The target is a phage tail protein from Pseudomonas, or possibly one domain of it: MARAALNIVGKTGEKYFMDSMGGTDVDCYRKEVGVYCVTGSQGMVPYPPEDVGWGYTLHPSESRAEVETYFQDGLLTIYVTMRGAPYDLKTIITLHILVPDLPASQNPPIVSTTSAGDPQPLGDTAES

The starting design is a 93-residue minibinder: GLEEVDYLKEEIKEYSKSPEFIKASFELLDIIKKLMLNPNDKEAYKLLEQKRLEVYQLQEKDYNIELAFIMAYINQRIFMLYVKGGRYKKYRR

Computed backbone of the complex, before any changes:
């Protein structure tokens, strides 16, 4: 599995930039108040030991919001509450997620075209 | 690219009213620029982590939605720098 970062706009559930070391077929949407869903991921990156909130980052003005994540059957669901009630973020949440690996012939470029589009369709390229 | 650091500095100056936040954010972006040029600079990763936490704490004092978008983009770049620099262990699950 490869690592990726995805921003979700709290008001709309829209994707706001993504960067990936692997697969890029990732999308997100707002299902309902305080519920955001991500397709194409393999779940959250585990929290690193050196930082509070790794896995996701909230804007500090909304640090009182509680975030819970759930992953099953390829769907990552983000539940957000404020004082026990479902709550749409007013800002952005940054998610640190796992995605499928690309074929071994390339690092996960967002925009690599030459190494992936040649007559060697799977991992058979001249790079690295 | 590297020019995005200069662009982000201009955006931060436009929307921030906090000299302290501007200064810390510019220092953070300078560290990011160093790591984009040399992803193996171990000392720069130590500085990145310290400055990242400083800027995060200062954001609450200087909130607006445009800064939130800028900082979300910066957070995404920081995470990817850690990955590219081999600062995360491979996930096993």
């Amino acid at each position: 599995m490869a690592r990726a970062a995805l921003n979700i706009v709290g008001k709309t559930g829209e994707k706001y930039f993504m960067d990936s070391m692997g697969g890029t077929d990732v999308d997100c949407y707002r299902k309902e108040v305080g519920v955001y869903c991500v397709t194409g991921s393999q779940g959250m990156v585990p929290y690193p030991p050196e930082d509070v909130g790794w896995g996701y980052t909230l804007h500090p003005s909304e640090s009182r919001a509680e975030v819970e994540t759930y992953f099953q059957d390829g769907l990552l669901t983000i539940y957000v509450t404020m004082r026990g009630a479902p709550y749409d973020l007013k800002t952005i949440i940054t998610l640190h997620i796992l995605v499928p690996d690309l074929p071994a012939s390339q690092n996960p470029p967002i925009v690599s075209t030459t190494s992936a589009g040649d007559p060697q369709p799977l991992g058979d390229t001249a790079e690295s | 690219g590297l020019e995005e650091v200069d662009y982000l500095k201009e955006e931060i100056k436009e929307y921030s009213k906090s000299p302290e936040f501007i200064k810390a954010s510019f220092e953070l972006l300078d560290i990011i620029k160093k790591l984009m040029l040399n992803p193996n600079d171990k000392e720069a990763y130590k500085l990145l982590e310290q400055k990242r936490l400083e800027v995060y704490q200062l954001q609450e004092k200087d909130y607006n939605i445009e800064l939130a978008f800028i900082m979300a983009y910066i957070n995404q770049r920081i995470f990817m720098l850690y990955v590219k620099g081999g600062r995360y262990k491979k996930y096993r699950r």

The site is a surface of strands bordered by loops. Binder helix 4 lies across the strands, meeting target Ala5, Asn7, Tyr16, Phe17, Asp19, Ile92 and His96, while helix 3 reaches the target loop carrying His59 and Pro60. All structures here are models, and every binding outcome is a prediction drawn from them. Each trial makes one or more swaps in the parent, the best design so far.

## Trial 1

I65H + A68N + Q76F is predicted to be very harmful. In the parent's helix 4, Ile65 and Ala68 rest on target Thr91, and Gln76 hydrogen-bonds to target Asn7. Phenylalanine cannot make that bond, which may contribute, but the variant has no reliable placement from which to read new contacts.

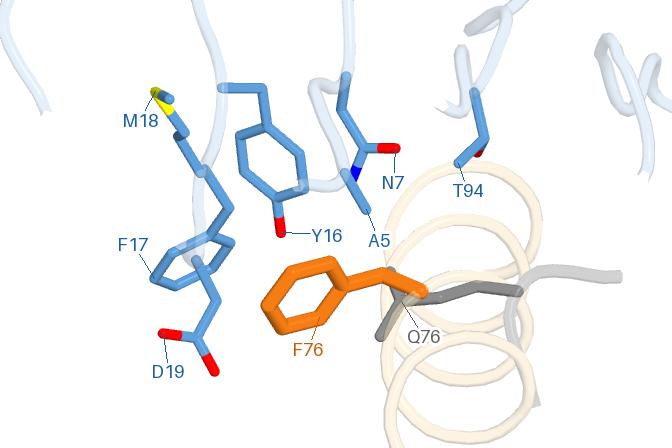
Q76F, with the old side chain gray, the new one orange, and target residues including Ala5, Asn7 and Phe17 blue. The close-ups each come from a single predicted structure, whose polar contacts are dashed; the text counts only contacts that most of the models share.

## Trial 2

A72T greatly underperforms in silico. Ala72, on helix 4, sits against target Ile92, and with threonine the model cannot settle on a binding mode. The likely reason is that the helix lies too close to the strand to admit a larger, branched side chain.

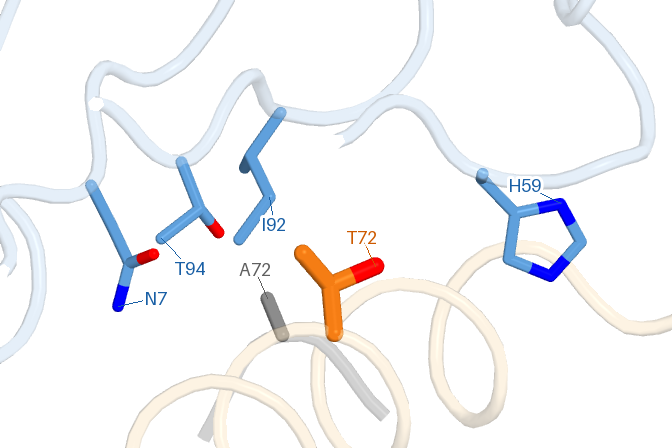
A72T beside target Asn7, His59, Ile92 and Thr94.

## Trial 3

The calculation disfavors E49F + Y73L + M80F. On helix 4, Tyr73 meets target Phe17, and flexible Met80 fits against target Ala4, Asp19, Ser20 and Met21; Glu49, on helix 3, has no lasting target contact. Losing an aromatic pairing or stiffening position 80 could spoil the fit, though the variant's placement is uncertain.

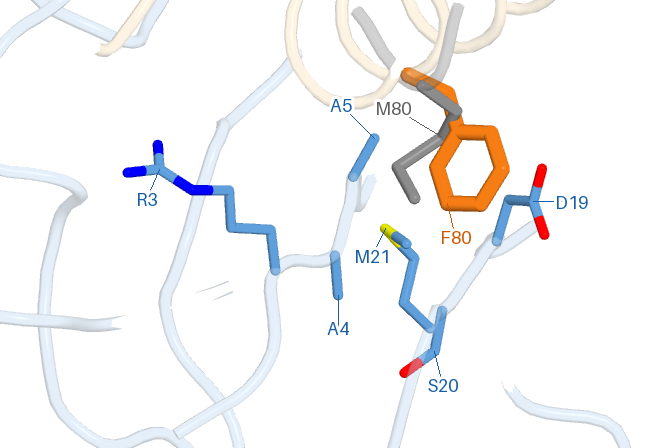
M80F among target Ala4, Asp19, Ser20 and Met21.

## Trial 4

Y56V + F69S + F79I is expected to reduce affinity sharply. The parent's Tyr56 hydrogen-bonds to the backbone of target Leu58, Phe69 covers target Val9, Tyr16 and Ile92, and Phe79 touches target Arg3, Ala5 and His96. No dependable complex emerges, perhaps because removing three rings sacrifices too much packing.

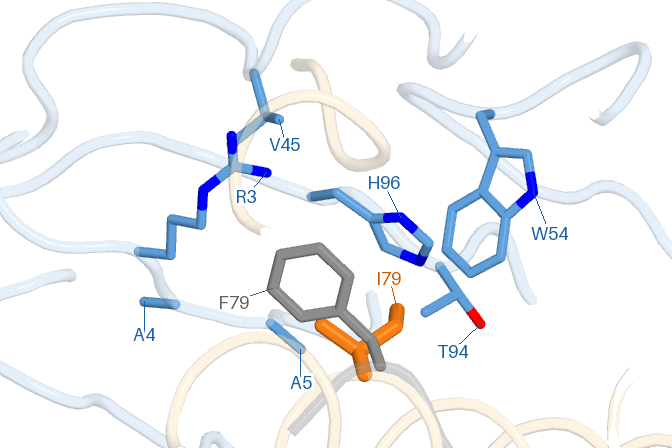
F79I, overlaid on the parent's pose, near target Arg3, Ala5 and His96.

## Trial 5

F79V + M80F + Y91V is strongly disfavored by the calculation. The binder's loop residue Tyr91 has no steady target partner, so suspicion falls on helix 4, where position 79 shrinks and position 80 stiffens. The model cannot place this variant with confidence, and the effects remain inseparable.

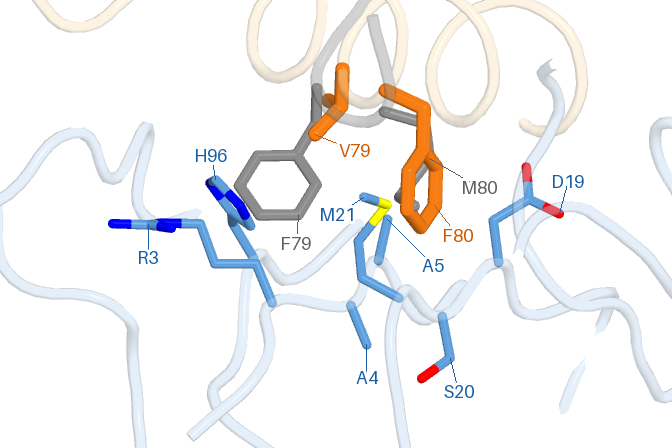
M80F and F79V with target Arg3, Ala5, Met21 and His96.

## Trial 6

F21L + Q59F + E60K underperforms by a wide margin in silico. Gln59 and Glu60 of helix 3 both lean on target Pro60, whereas Phe21 of helix 2 is outside the interface. Added bulk or reversed charge might disturb the fit against the loop, but the new arrangement is too uncertain to say.

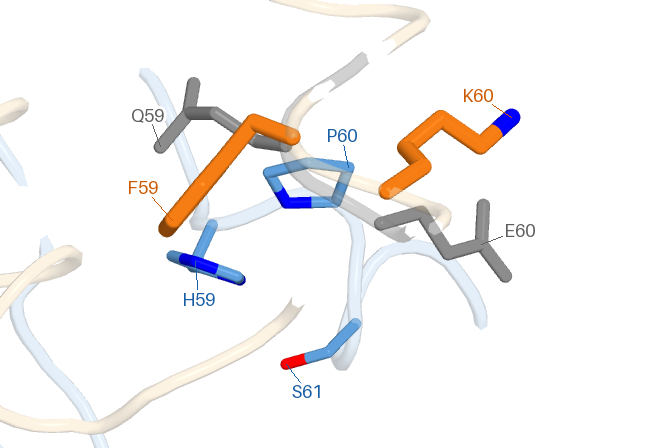
Q59F and E60K, overlaid on the parent's pose, beside target His59, Pro60 and Ser61.

## Trial 7

Y56H + Q59V + Q76T is expected to enhance affinity greatly, and the variant becomes the parent. His56 stays on target Pro60 but gives up the bond to target Leu58, while Val59 retains target His59 and Pro60. Thr76 keeps the hydrogen bond to target Asn7 and the packing on Ala5 and Phe17, but no longer reaches Met18 or Asp19.

The binder also shifts. Ile65 leaves target Thr91, while target Tyr16 gains a contact with Ala72 and a backbone hydrogen bond with Phe69. Shorter side chains may let the helices seat better, although no single swap can take the credit.

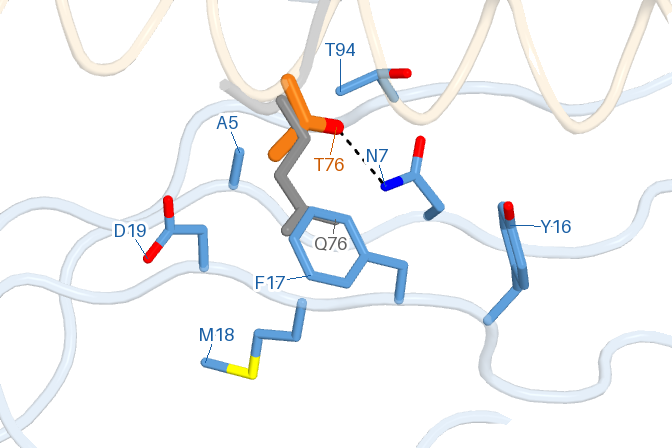
Q76T with target Ala5, Asn7, Tyr16 and Phe17.

## Trial 8

F79Y outperforms the parent in silico and is carried forward. In the shifted pose, Phe79 touches target Ala4, Ala5, Trp54 and His96; tyrosine keeps only Ala5 and His96. Elsewhere, binder Arg77, Val83 and Tyr88 gain contacts with target Phe17, Met21 and Arg3, respectively. The added hydroxyl shows no hydrogen bond to the target, so the benefit may come from this neighboring packing.

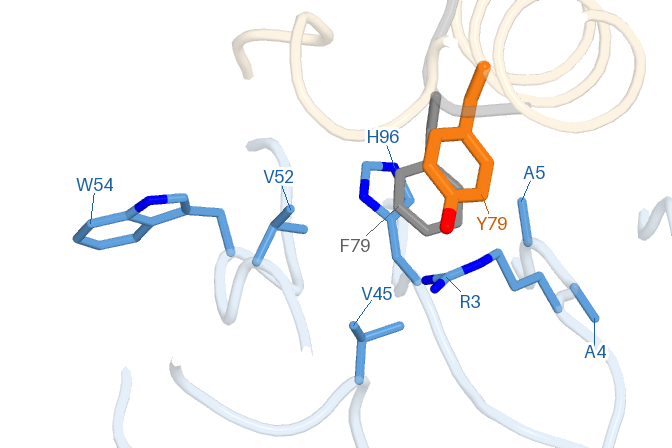
F79Y near target Ala4, Ala5, Trp54 and His96.

## Trial 9

H56W + E60K + Y79F is predicted to be harmful. Trp56 adds target Thr57, Lys60 remains on target Pro60, and Phe79 trades target Ala5 for Trp54. The binder moves, taking its Tyr63 from target Thr91 to Ser61. Undoing the tyrosine swap at 79 plausibly explains part of the loss.

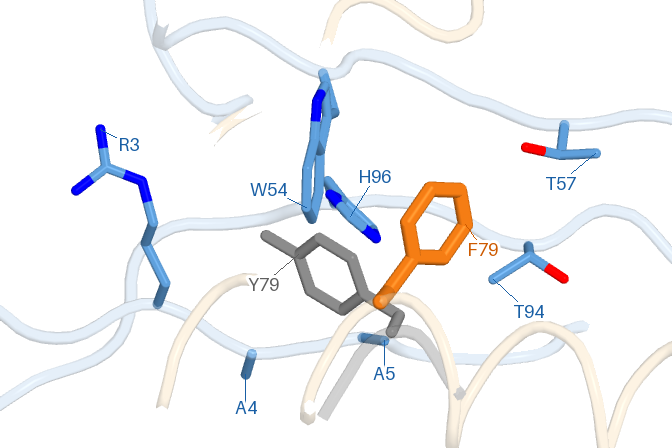
Y79F near target Ala5, Trp54, Thr57 and His96.

## Trial 10

On its own, F69I is expected to reduce affinity. Isoleucine still touches target Tyr16 and Ile92, but loses Val9 and the backbone hydrogen bond with Tyr16. Binder Ala72 and Tyr79 also lose target Tyr16 and Ala5, respectively. Hydrophobicity alone seems insufficient here: a broad ring probably spans the patch better than a branched chain.

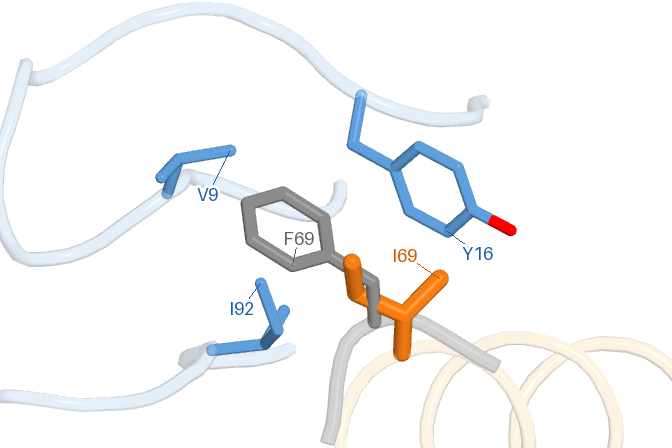
F69I against target Val9, Tyr16 and Ile92.

## Trial 11

The calculation strongly disfavors H56L + Y79S + K90H. Leu56 preserves the contact with target Pro60, and binder loop position 90 stays off the interface. Ser79 gains a hydrogen bond to target His96 but loses Ala5, suggesting that a small polar group poorly replaces the ring's packing.

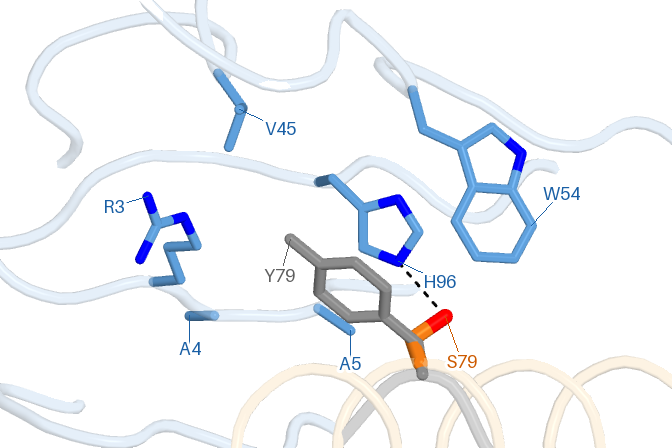
Y79S with target Ala5, Trp54 and His96.

## Trial 12

F69Y + Y91F + R93L is predicted to be harmless but no real help, so the parent stays. Tyr69 reproduces the contacts of phenylalanine, consistent with either ring suiting this patch. In the binder's tail, Phe91 picks up target His96 without evident benefit, and position 93 remains unengaged.

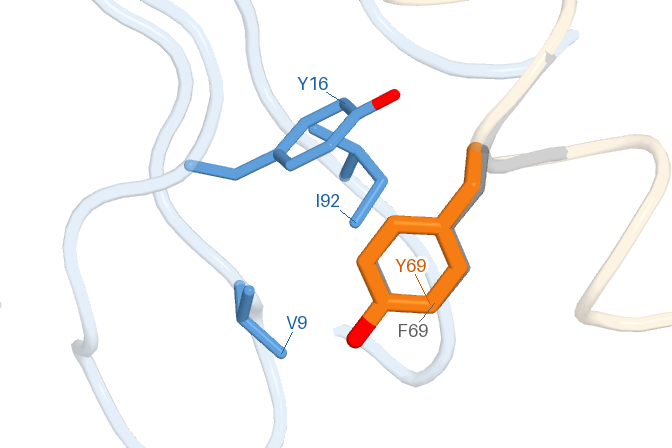
F69Y against target Val9, Tyr16 and Ile92.

## Trial 13

K42A + Y79W + V83P is expected to reduce affinity substantially. Position 42, on helix 3, is away from the interface. Trp79 adds target Gly53 and a backbone hydrogen bond with Arg3, but Pro83 loses valine's contacts with target Arg3 and Met21. The pose shifts, and binder Glu60 leaves target Pro60. Proline may distort helix 4, or the larger ring may displace it.

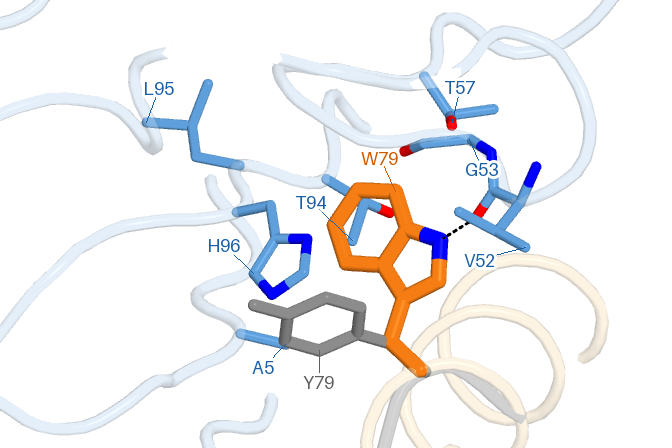
Y79W, with the parent overlaid on the new pose, near target Ala5, Gly53 and His96.

## Trial 14

F69Y + Y79E + Y88F underperforms in silico. Tyr69 again preserves its contacts, which points toward the other swaps. Glu79 puts a charge where a ring lay and loses target Ala5. In the binder's tail, Phe88 keeps target Val52 but forfeits tyrosine's hydrogen bond and packing with target Arg3.

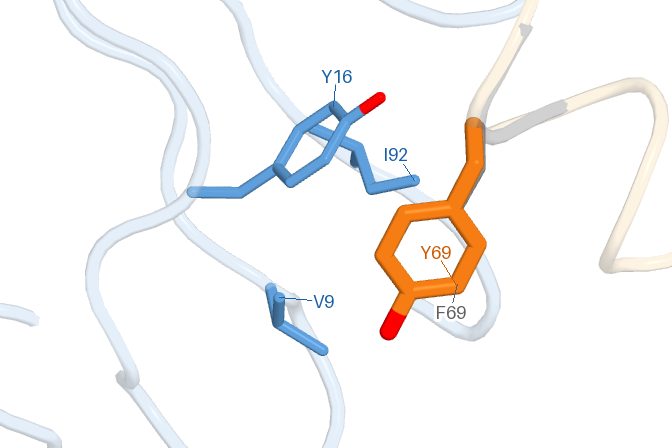
F69Y beside target Val9, Tyr16 and Ile92.

## Trial 15

K42I + Y63E + A68V is disfavored by the calculation. Position 42 still makes no steady target contact. In the loop before helix 4, Glu63 keeps target His59 but loses Thr91. Val68 adds target Ile92, while binder Glu60 loses target Pro60. Either the missing ring or crowding beneath the helix could outweigh the added contact.

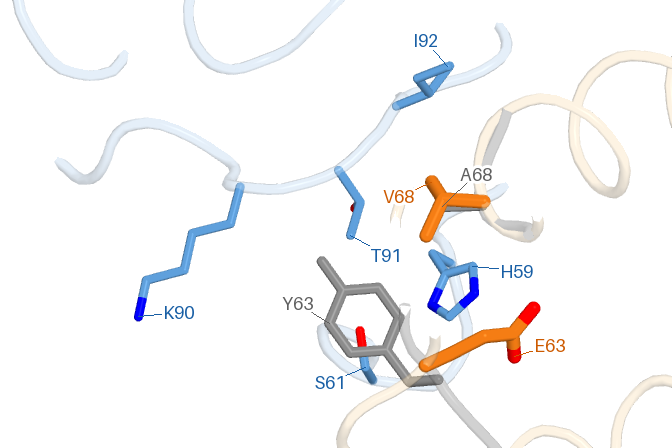
A68V and Y63E with target His59, Thr91 and Ile92.

## Trial 16

E10R + L53D + E60L is predicted to be helpful, and all three swaps pass into the parent. Positions 10 and 53, on helices 1 and 3, have no steady target contact before or after. Leu60 reaches target Ser61 as well as Pro60, and its nonpolar side chain may suit the proline ring better than a charged one.

Binder Lys84 also gains a salt bridge with target Asp19, and Val59 a contact with target His59, although Ala72 and Tyr88 lose target Tyr16 and Val52. Leu60 is the likeliest contributor, but it is not tested alone.

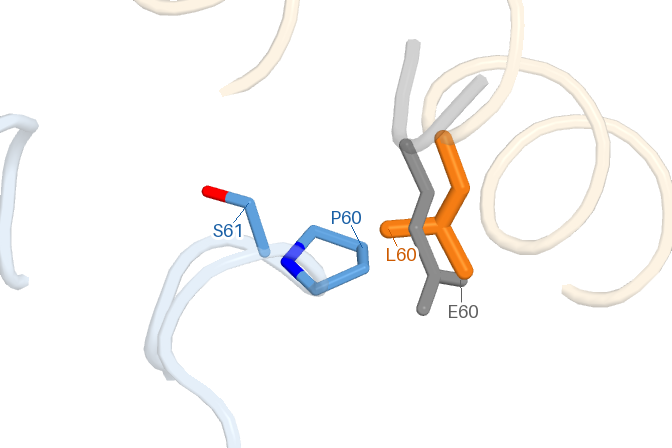
E60L beside target Pro60 and Ser61.

## Trial 17

M71E is expected to reduce affinity. Met71, on helix 4, has no regular target partner. Glutamate forms a hydrogen bond with target His59, but binder Val59 loses its contact with that histidine. The new bond may not repay the lost packing and the cost of partly burying a charge.

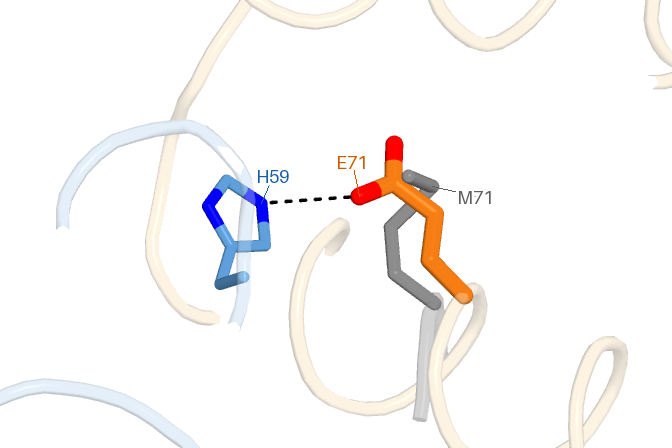
M71E next to target His59.

## Trial 18

A72L underperforms severely in silico. Alanine fits against target Ile92, whereas the leucine variant cannot be placed reliably. Since polar threonine and nonpolar leucine both fare badly here, size is the probable constraint.

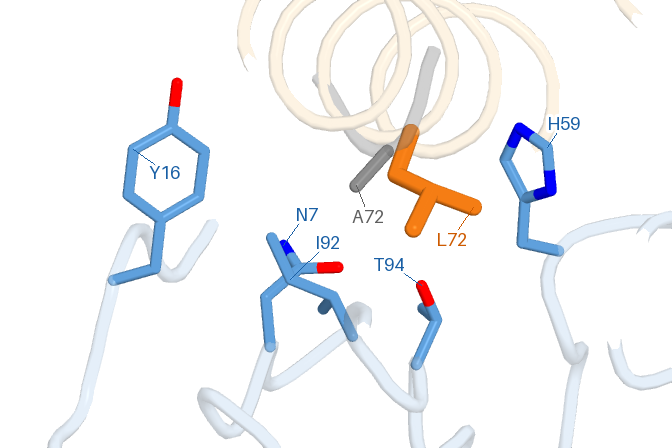
A72L among target Asn7, Tyr16, Ile92 and Thr94.

## What the target favors

The best design comes from trial 16 and far outperforms the start in silico. It carries E10R + L53D + Y56H + Q59V + E60L + Q76T + F79Y: GLEEVDYLKREIKEYSKSPEFIKASFELLDIIKKLMLNPNDKEAYKLLEQKRDEVHQLVLKDYNIELAFIMAYINTRIYMLYVKGGRYKKYRR

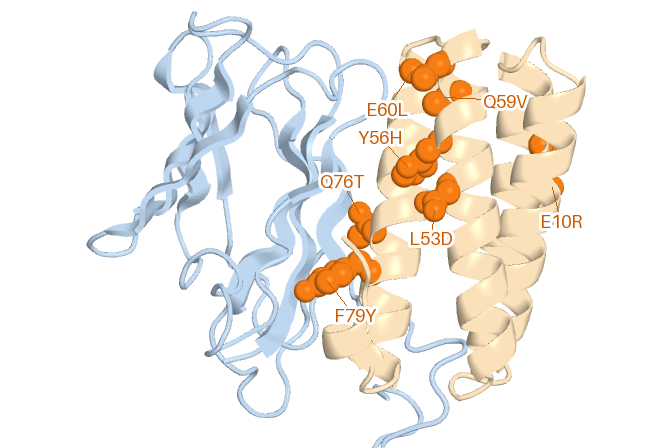
The final complex, with the target pale blue, the binder pale orange, and side chains that differ from the start as orange spheres.

The predictions favor a helix seated closely on the target's strands. Single swaps give the clearest guidance: a tiny alanine at binder position 72 against target Ile92, an aromatic ring at 69 across target Val9, Tyr16 and Ile92, and tyrosine at 79 against target Ala5 and His96.

Combined swaps suggest a short hydrogen-bonding threonine at 76 for target Asn7, with His56 and nonpolar Val59 and Leu60 around target Pro60. In the final model, binder Tyr63, Tyr73, Met80, Val83 and Tyr88 extend the packing, while Arg77 and Lys84 pair with the negative charge of target Asp19.

The calculations disfavor enlarging position 72, removing the ring at 69 and placing glutamate at 71. With less certainty, they also argue against nonaromatic residues or tryptophan at 79, lysine at 60, phenylalanine at 80 and proline at 83. On this surface, they tend to favor preserving close packing over trading it for a new hydrogen bond.